# Tuning a nanobody against an RNA methylase

The target is a tRNA/tmRNA/rRNA uracil-C5-methylase (TrmA/RlmC/RlmD family) from Sphingomonadales, or possibly one domain of it: MIEAAWGSPIEVERRRRIRLAVWAYAYEFLDVSLVSDHRFDEEAQLVDLKVSTGHRQLDAFFRKHFQAYTGQWVRSHPDLRRLAAYTQAVVDGFQAQKAP

The starting binder is a nanobody, numbered sequentially along its chain: QVQLQESGGGLVQAGGSLRLSCAVSGSGFTIYRTDWYRQAPGKQRELVASLKSSGVTYYADSVKGRFTITRDNAKNTVYLQMNSLKPEDTAVYYCHASVTYYYDPDYSYRYWGQGTQVTVSS

Co-folded model of the target and the binder:
Amino acid sequence: MIEAAWGSPIEVERRRRIRLAVWAYAYEFLDVSLVSDHRFDEEAQLVDLKVSTGHRQLDAFFRKHFQAYTGQWVRSHPDLRRLAAYTQAVVDGFQAQKAP
Amino acid sequence: QVQLQESGGGLVQAGGSLRLSCAVSGSGFTIYRTDWYRQAPGKQRELVASLKSSGVTYYADSVKGRFTITRDNAKNTVYLQMNSLKPEDTAVYYCHASVTYYYDPDYSYRYWGQGTQVTVSS
Repeated sequence: MIEAAWGSPIEVERRRRIRLAVWAYAYEFLDVSLVSDHRFDEEAQLVDLKVSTGHRQLDAFFRKHFQAYTGQWVRSHPDLRRLAAYTQAVVDGFQAQKAP
Repeated sequence: QVQLQESGGGLVQAGGSLRLSCAVSGSGFTIYRTDWYRQAPGKQRELVASLKSSGVTYYADSVKGRFTITRDNAKNTVYLQMNSLKPEDTAVYYCHASVTYYYDPDYSYRYWGQGTQVTVSS
């Protein structure tokens, strides 16, 4: 889980953007709700596009495509293949925890 | 428990109009958002229009200005008014809803209709 030792504003924003991309990918491509729609929308409203996270391509992607009220922007993700693989691993773990 | 039933599809000539309906049945939930998706043969399913309970809407660029999503809360029915139809709009249209049950407020449950075919001839 998130560790408090490294809670800088940049690190917090970077992790938020990763979570949102993973949640949006699961929702739109895999038909899986990793979090509630309400939780997604709350987290999305906290995105601060003025923050430079140190990853130029992803920063530009979010500034150009991010919208707080939909996950459709994830379809334009610059590294969709890697996102898909990571998200599938997260979904696999999520579904294993829900198994009887 | 929640069931979604689409209707209103059919064959229409380019430039024509259709209105799709999605009746939502069941009880014990609140609807957070309702959506229309479409899928043409050999293509991925795409979100066409979305309406959240807050009133916020979304439309795909390909349908902006031509399609309108609305909801009649008394009838628990969602509509998609489709005007100025093009052959490229030909697809199976699916109603989708995301709901929350009062006993599980931290989880969203997703439901799909079986789809209704829209065919636009040139």

The site combines helices and loops. On the target, helices carry Y27, D37, H38, D41, Q72 and K98, while loops carry D31, S36, Y69 and T70. The nanobody meets the helical D37, H38 and D41 with CDR1, the Y69/T70 loop with CDR2, and Y27, D31, D37 and K98 with CDR3. Its framework also touches D31 and Q72.

All structures and outcomes here are computed, with nothing measured at the bench. Each mutant is built from and compared with the baseline, the best design up to that point.

## 1. S98T/S108N

The binder with S98T/S108N is predicted to be a far weaker hit than the baseline. Both CDR3 serines hydrogen-bond to target D37, with S108 reaching its backbone. The mutant has no reliable pose. Each replacement is polar but bigger, so space around D37 may be tight, though either substitution could be responsible.

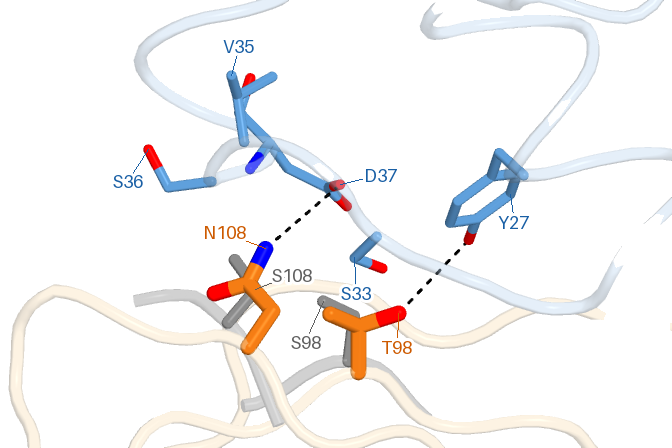
S98T and S108N near target Y27, S36 and D37, with old side chains in gray, new ones in orange and target residues in blue. Each close-up shows one of several predicted models, with close polar atoms joined by dashes; the text goes by what most predictions agree on, which may be fewer bonds.

## 2. D106N/Y107Q

Set against the baseline, D106N/Y107Q shows superior predicted binding. In CDR3, position 106 grazes target S36 before and after, while Q107 trades the tyrosine's hydrogen bond to target K98 for light contact with S36 and K98. Framework R45 gains a salt bridge to target D31. Shedding a negative charge may suit this acidic site, but the local contacts do not explain the gain. This becomes the baseline.

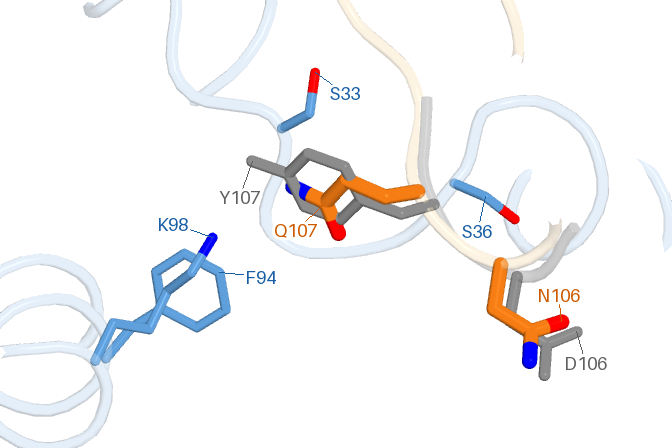
D106N and Y107Q beside target S36 and K98.

## 3. Y32M/Y58R/S98K

As far as predicted binding goes, Y32M/Y58R/S98K is highly detrimental. In the baseline, CDR1's Y32 lies against target D37, H38 and D41 and hydrogen-bonds to D41, a bond methionine cannot reproduce. The mutant also replaces the CDR2 ring resting on target Y69 and T70, and puts a long lysine where serine bonded to D37. The model cannot place it convincingly.

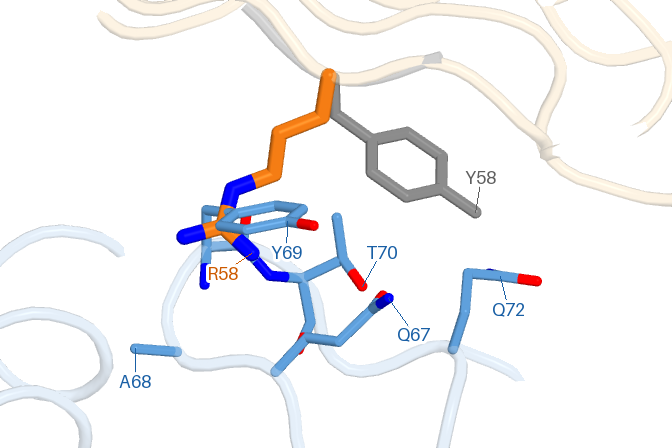
Y58R near target Y69, T70 and Q72, laid onto the earlier design's pose.

## 4. G28D/Y32R/S108Y

With G28D/Y32R/S108Y in place, the binder is expected to bind much more loosely, and its position becomes uncertain. G28 in CDR1 has no stable target contact to lose. Arginine at 32 might seem a match for target D37 and D41, but it gives up the tyrosine ring, while Y108 brings bulk to a serine's spot against target S36 and D37.

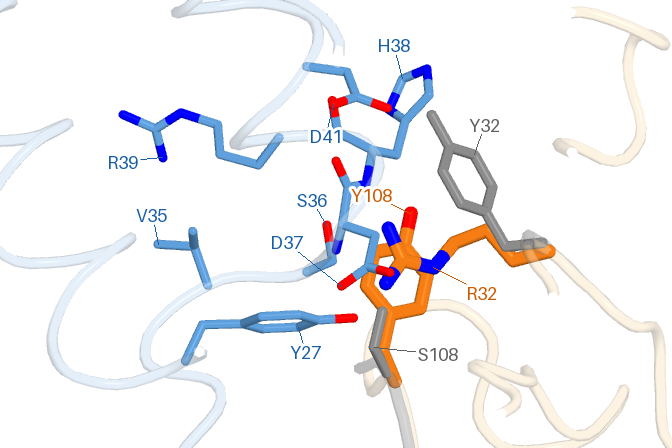
Y32R and S108Y near target S36, D37, H38 and D41, laid onto the earlier design's pose.

## 5. Y32P/S108R/R110H

Upon Y32P/S108R/R110H, the complex is predicted to form far less readily. In the baseline, CDR3's R110 lies against target Y27, hydrogen-bonds to its backbone and forms a salt bridge with D31. Histidine is shorter and mostly uncharged, so it probably cannot do all this. With the binder's Y32 ring and small S108 also gone, no dependable pose emerges.

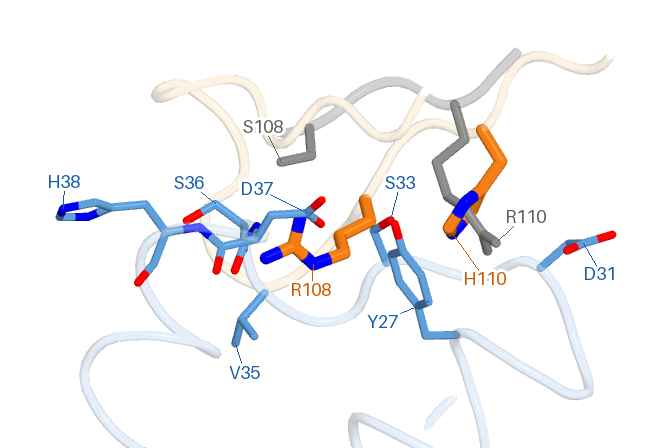
S108R and R110H near target Y27, D31, S36 and D37, laid onto the earlier design's pose.

## 6. S98T/V99L/R110H

After S98T/V99L/R110H, the modelled binder holds the target much more loosely than the baseline does. Binder V99 makes no lasting contact, so suspicion falls on the changes to S98, which bonds to target D37, and R110, which pairs with D31. Keeping the binder's Y32 and S108 is not enough to preserve a credible pose.

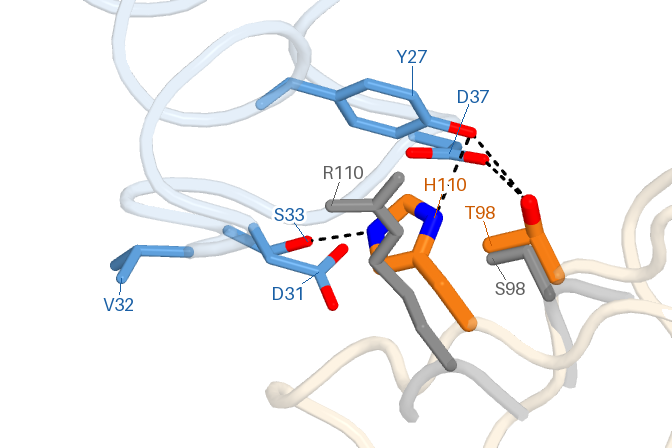
S98T and R110H near target Y27, D31 and D37.

## 7. Q107Y/S108T

Q107Y/S108T is a weaker predicted hit than the baseline. The restored tyrosine does not recover its hydrogen bond to target K98 and makes no consistent contact at all. T108 keeps the bond to the target's D37 backbone and packs against S36 and D37, but binder R45 loses its salt bridge to D31. That bridge arrived with Q107, hinting that position 107 acts indirectly.

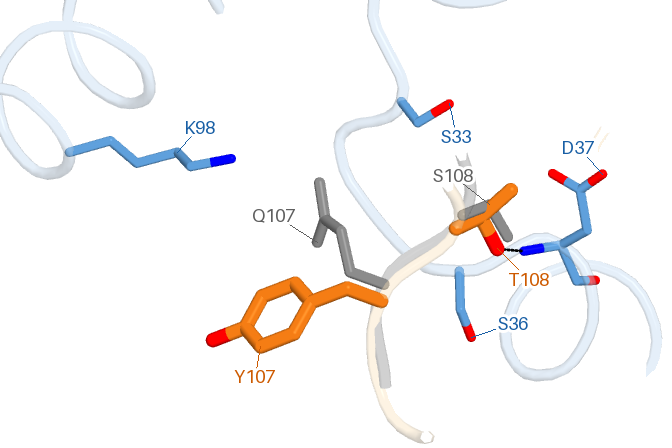
Q107Y and S108T beside target S36, D37 and K98.

## 8. N106Y/R110I

Compared with the baseline, N106Y/R110I has far inferior predicted binding and no settled pose. Binder N106 only brushes target S36, whereas R110 engages both Y27 and D31. Isoleucine could in principle pack against a tyrosine, but its side chain offers neither charge nor hydrogen bonds, making it the likelier cause.

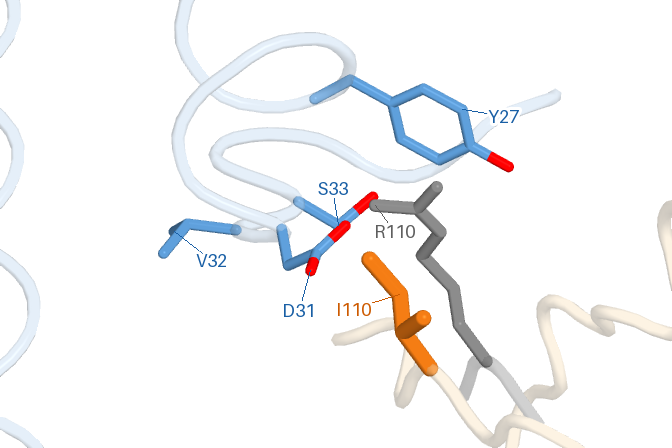
R110I near target Y27 and D31.

## 9. Y32L/N106Y/S108L

For modelled binding, Y32L/N106Y/S108L is very harmful. The leucines replace hydroxyl-bearing residues that hydrogen-bond to target D41 and the D37 backbone, and Y106 adds a ring near target S36. No trustworthy pose remains. Greasy side chains are plausibly a poor fit for such a polar patch.

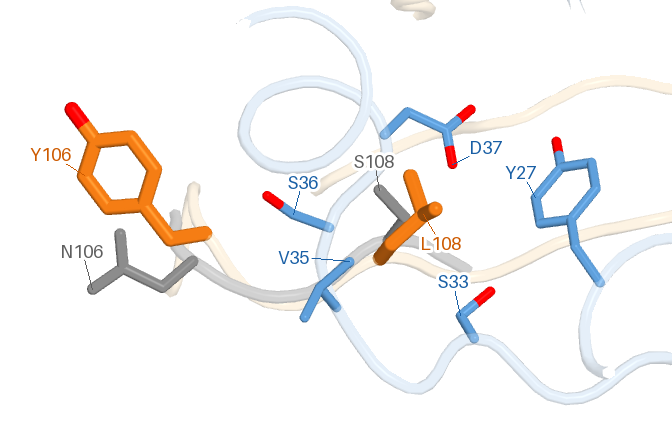
N106Y and S108L near target S36 and D37, laid onto the earlier design's pose.

## 10. Y58F/S108D

Once Y58F/S108D is introduced, the binder is predicted to bind far more loosely, with no clear placement. F58 retains the ring that sits against target Y69 and T70, losing only a hydroxyl. D108 puts a negative charge beside target D37, so repulsion is a reasonable guess, although the two effects cannot be separated.

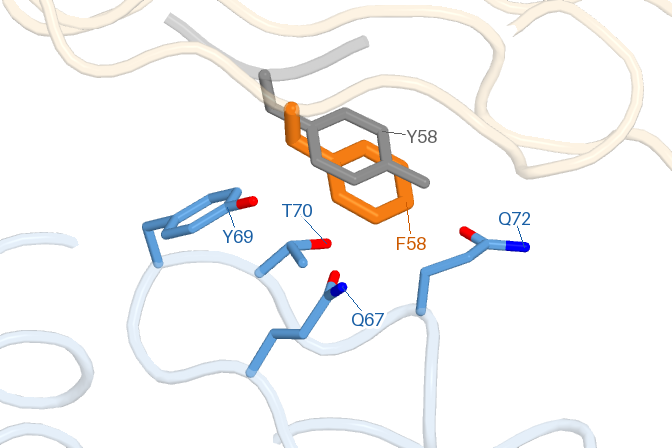
Y58F near target Y69, T70 and Q72.

## 11. K52R/S108T

With K52R/S108T, the modelled complex forms more readily. In CDR2, R52 keeps the lysine's salt bridge to target D41 and hydrogen bond to the Y69 backbone, and adds packing against Y69, which suits arginine's broad, flat tip. T108 retains the bond to the target's D37 backbone and now packs against D37, while binder R33 settles against target Y27.

Both substitutions enter the baseline. Threonine is evidently tolerated at 108, which points toward Q107Y as the problem in mutant 7.

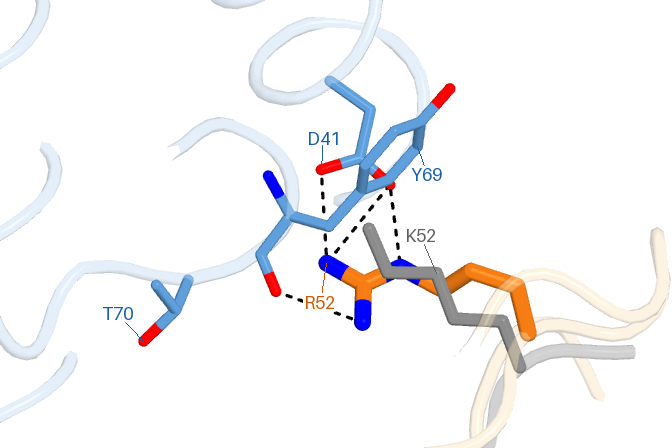
K52R beside target D41, Y69 and T70.

## 12. R52V/S98A

After R52V/S98A, the binder's predicted hold is much looser than the baseline's. Valine is too short and nonpolar to link target D41 with the Y69 backbone, and alanine lacks the serine hydroxyl for bonding to D37. With partners for both aspartates removed, the model finds no convincing arrangement.

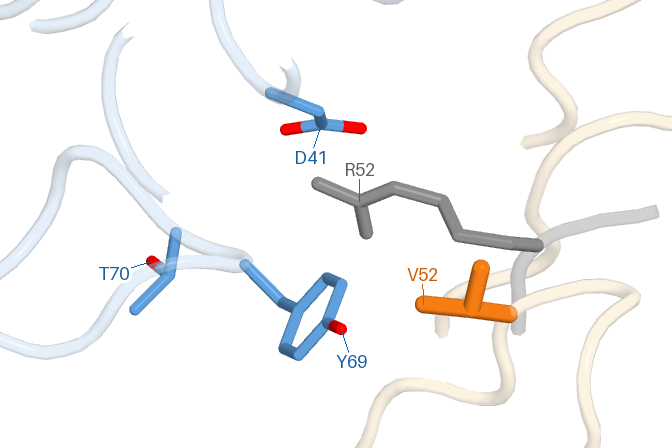
R52V near target D41, Y69 and T70.

## 13. R33K/V56I/Y102P

The binder with R33K/V56I/Y102P is a stronger predicted hit than the baseline. In CDR1, R33 simply leaned on target Y27, whereas K33 hydrogen-bonds to it and forms a salt bridge with D37. CDR2's I56 packs against target Y69 as valine did, and binder R52 gains packing against D41. Position 102 in CDR3 has no steady contact either way.

Lysine's compact tip may fit better between Y27 and D37, but it is not tested alone. All three substitutions carry forward.

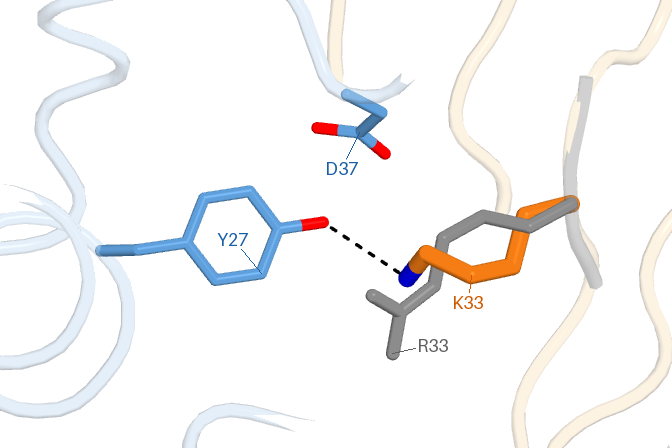
R33K beside target Y27 and D37.

## 14. K33R/R52K/I56T

Next to the baseline, K33R/R52K/I56T is far inferior in predicted binding, although it keeps a pose. R33 only skims target Y27, D37 and Y69, losing the lysine's hydrogen bond and salt bridge. K52 preserves its polar links but stops packing against target D41, and T56 still touches Y69. In the framework, binder Y37 loses a hydrogen bond to target E28 and R45 loses its bridge to D31. Keeping the same charges does not guarantee the same contacts.

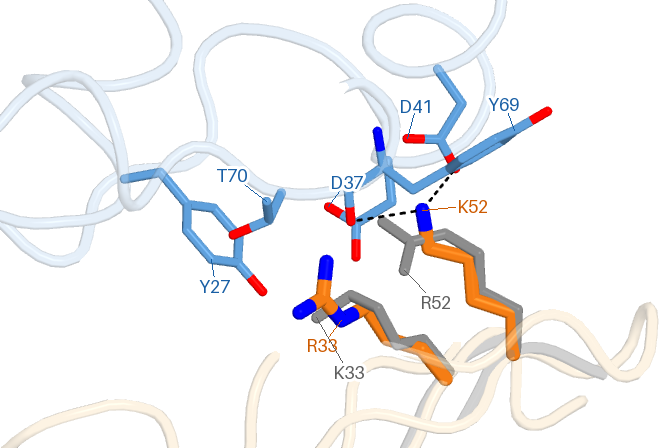
K33R and R52K near target Y27, D37, D41 and Y69.

## 15. H96N/S98G/T108V

In terms of predicted binding, H96N/S98G/T108V is severely detrimental and leaves the pose unresolved. CDR3's H96 makes only glancing contact with target Y27. The other substitutions each remove a hydroxyl from a residue bonded to target D37. Valine is nearly threonine's shape, so lost hydrogen bonding seems likelier than crowding, though glycine may also loosen the loop.

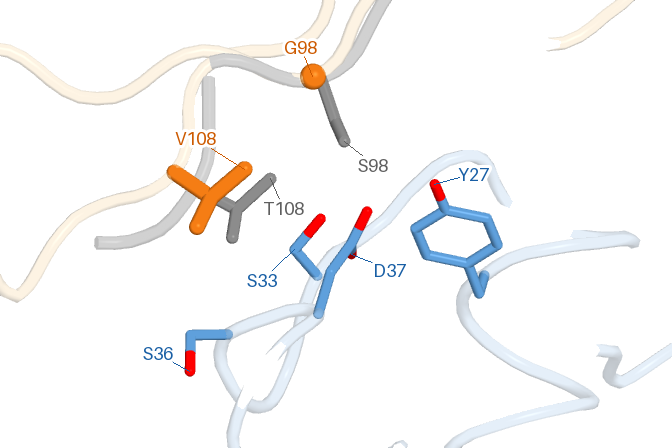
S98G and T108V near target S36 and D37, laid onto the earlier design's pose.

## 16. S98G/R110Q

Carrying S98G/R110Q, the binder is expected to bind much more loosely and cannot be placed with confidence. Glutamine can donate hydrogen bonds, but it lacks arginine's reach and the charge to pair with target D31. Glycine meanwhile removes the side chain that bonds to target D37.

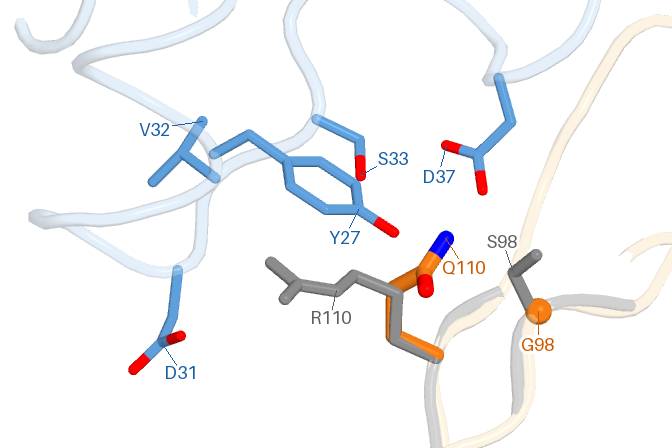
S98G and R110Q near target Y27, D31 and D37, laid onto the earlier design's pose.

## 17. N106H/R110V

Upon N106H/R110V, the complex forms far less readily in the prediction, with no reliable pose. As in mutant 8, a residue at the fringe of target S36 changes alongside R110. Valine cannot span target Y27 and D31 as arginine does, which strengthens the case against position 110 substitutions without isolating one.

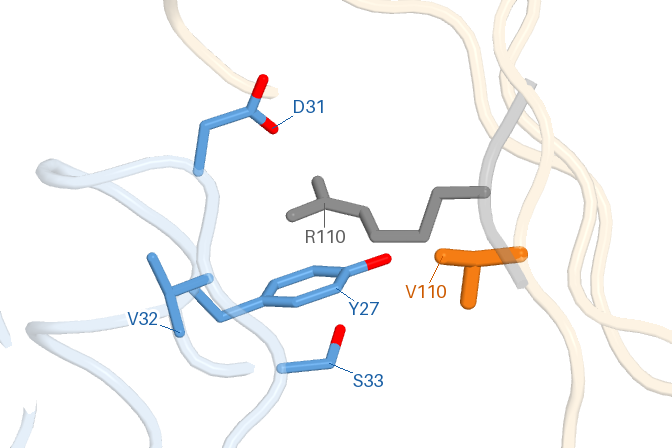
R110V near target Y27 and D31.

## 18. I56W/H96I/R110V

After I56W/H96I/R110V, the computed grip on the target is much looser than the baseline's, and the pose is uncertain. Tryptophan may crowd target Y69, where smaller side chains have fitted, and I96 alters a faint contact with target Y27. Losing R110's salt bridge to D31 could be enough, however, so this says little about the other two.

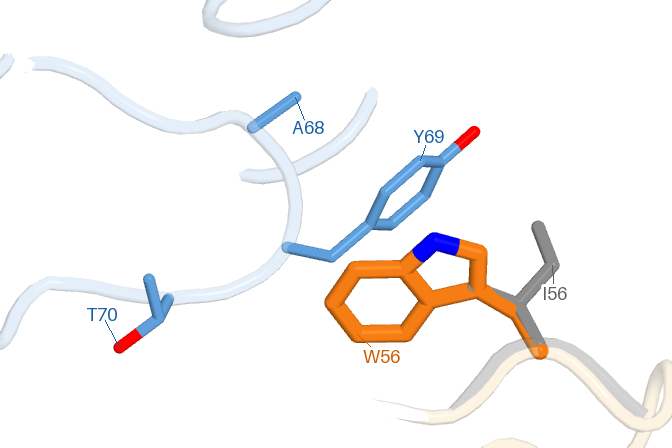
I56W near target Y69 and T70, laid onto the earlier design's pose.

## 19. Y32G/Y58F

Y32G/Y58F is predicted to be a far weaker hit than the baseline, with no dependable pose. Glycine strips away the side chain that covers target D37, H38 and D41, while F58 keeps the ring that rests on T70. Y32G looks the more damaging, but both mutants containing Y58F lose their pose, so that hydroxyl may matter too.

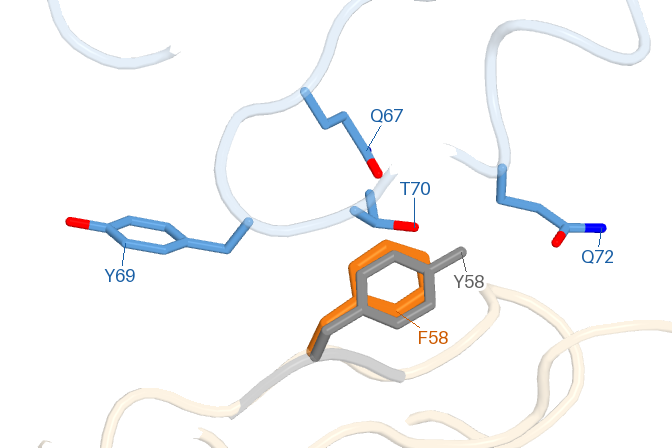
Y58F near target Y69, T70 and Q72.

## What this target wants

The best design is mutant 13, which carries R33K/K52R/V56I/Y102P/D106N/Y107Q/S108T. It has a confidently modelled interface and is predicted to bind far better than the starting nanobody.

Its sequence: QVQLQESGGGLVQAGGSLRLSCAVSGSGFTIYKTDWYRQAPGKQRELVASLRSSGITYYADSVKGRFTITRDNAKNTVYLQMNSLKPEDTAVYYCHASVTYPYDPNQTYRYWGQGTQVTVSS

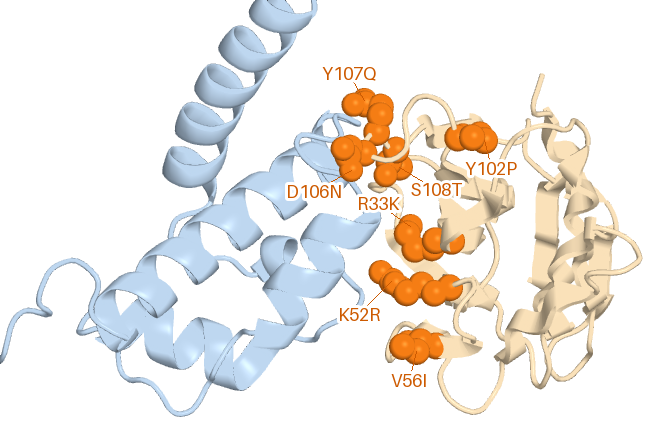
The final complex, with the target in pale blue, the binder in pale orange and side chains that differ from the start as orange spheres.

The predictions favor well-placed positive charges and hydroxyls facing the target's aspartates. Target D41 is served by binder Y32 and R52, with the arginine also reaching Y69. Target D37 takes a lysine at binder position 33 and small hydroxyl side chains nearby: serine at 98, and serine or threonine at 108. Target Y27 and D31 favor the long, charged R110.

Around this core, binder I56 and Y58 supply packing against the target's Y69/T70 loop. The framework contributes too: Y37 bonds to target E28, Q44 and R45 reach R75, R45 pairs with D31, and L47 rests on Q72. A hydrogen bond from binder position 107 to target K98 appears dispensable.

The predictions argue against replacing binder Y32, S98 or R110, putting bulky, charged or nonpolar residues at 108, or dropping the charge at 52, and they suggest caution at Y58. Every mutant changes several residues, so these preferences are inferences. The predicted gains come mostly from modest swaps that keep the polar core and refine the fit around it.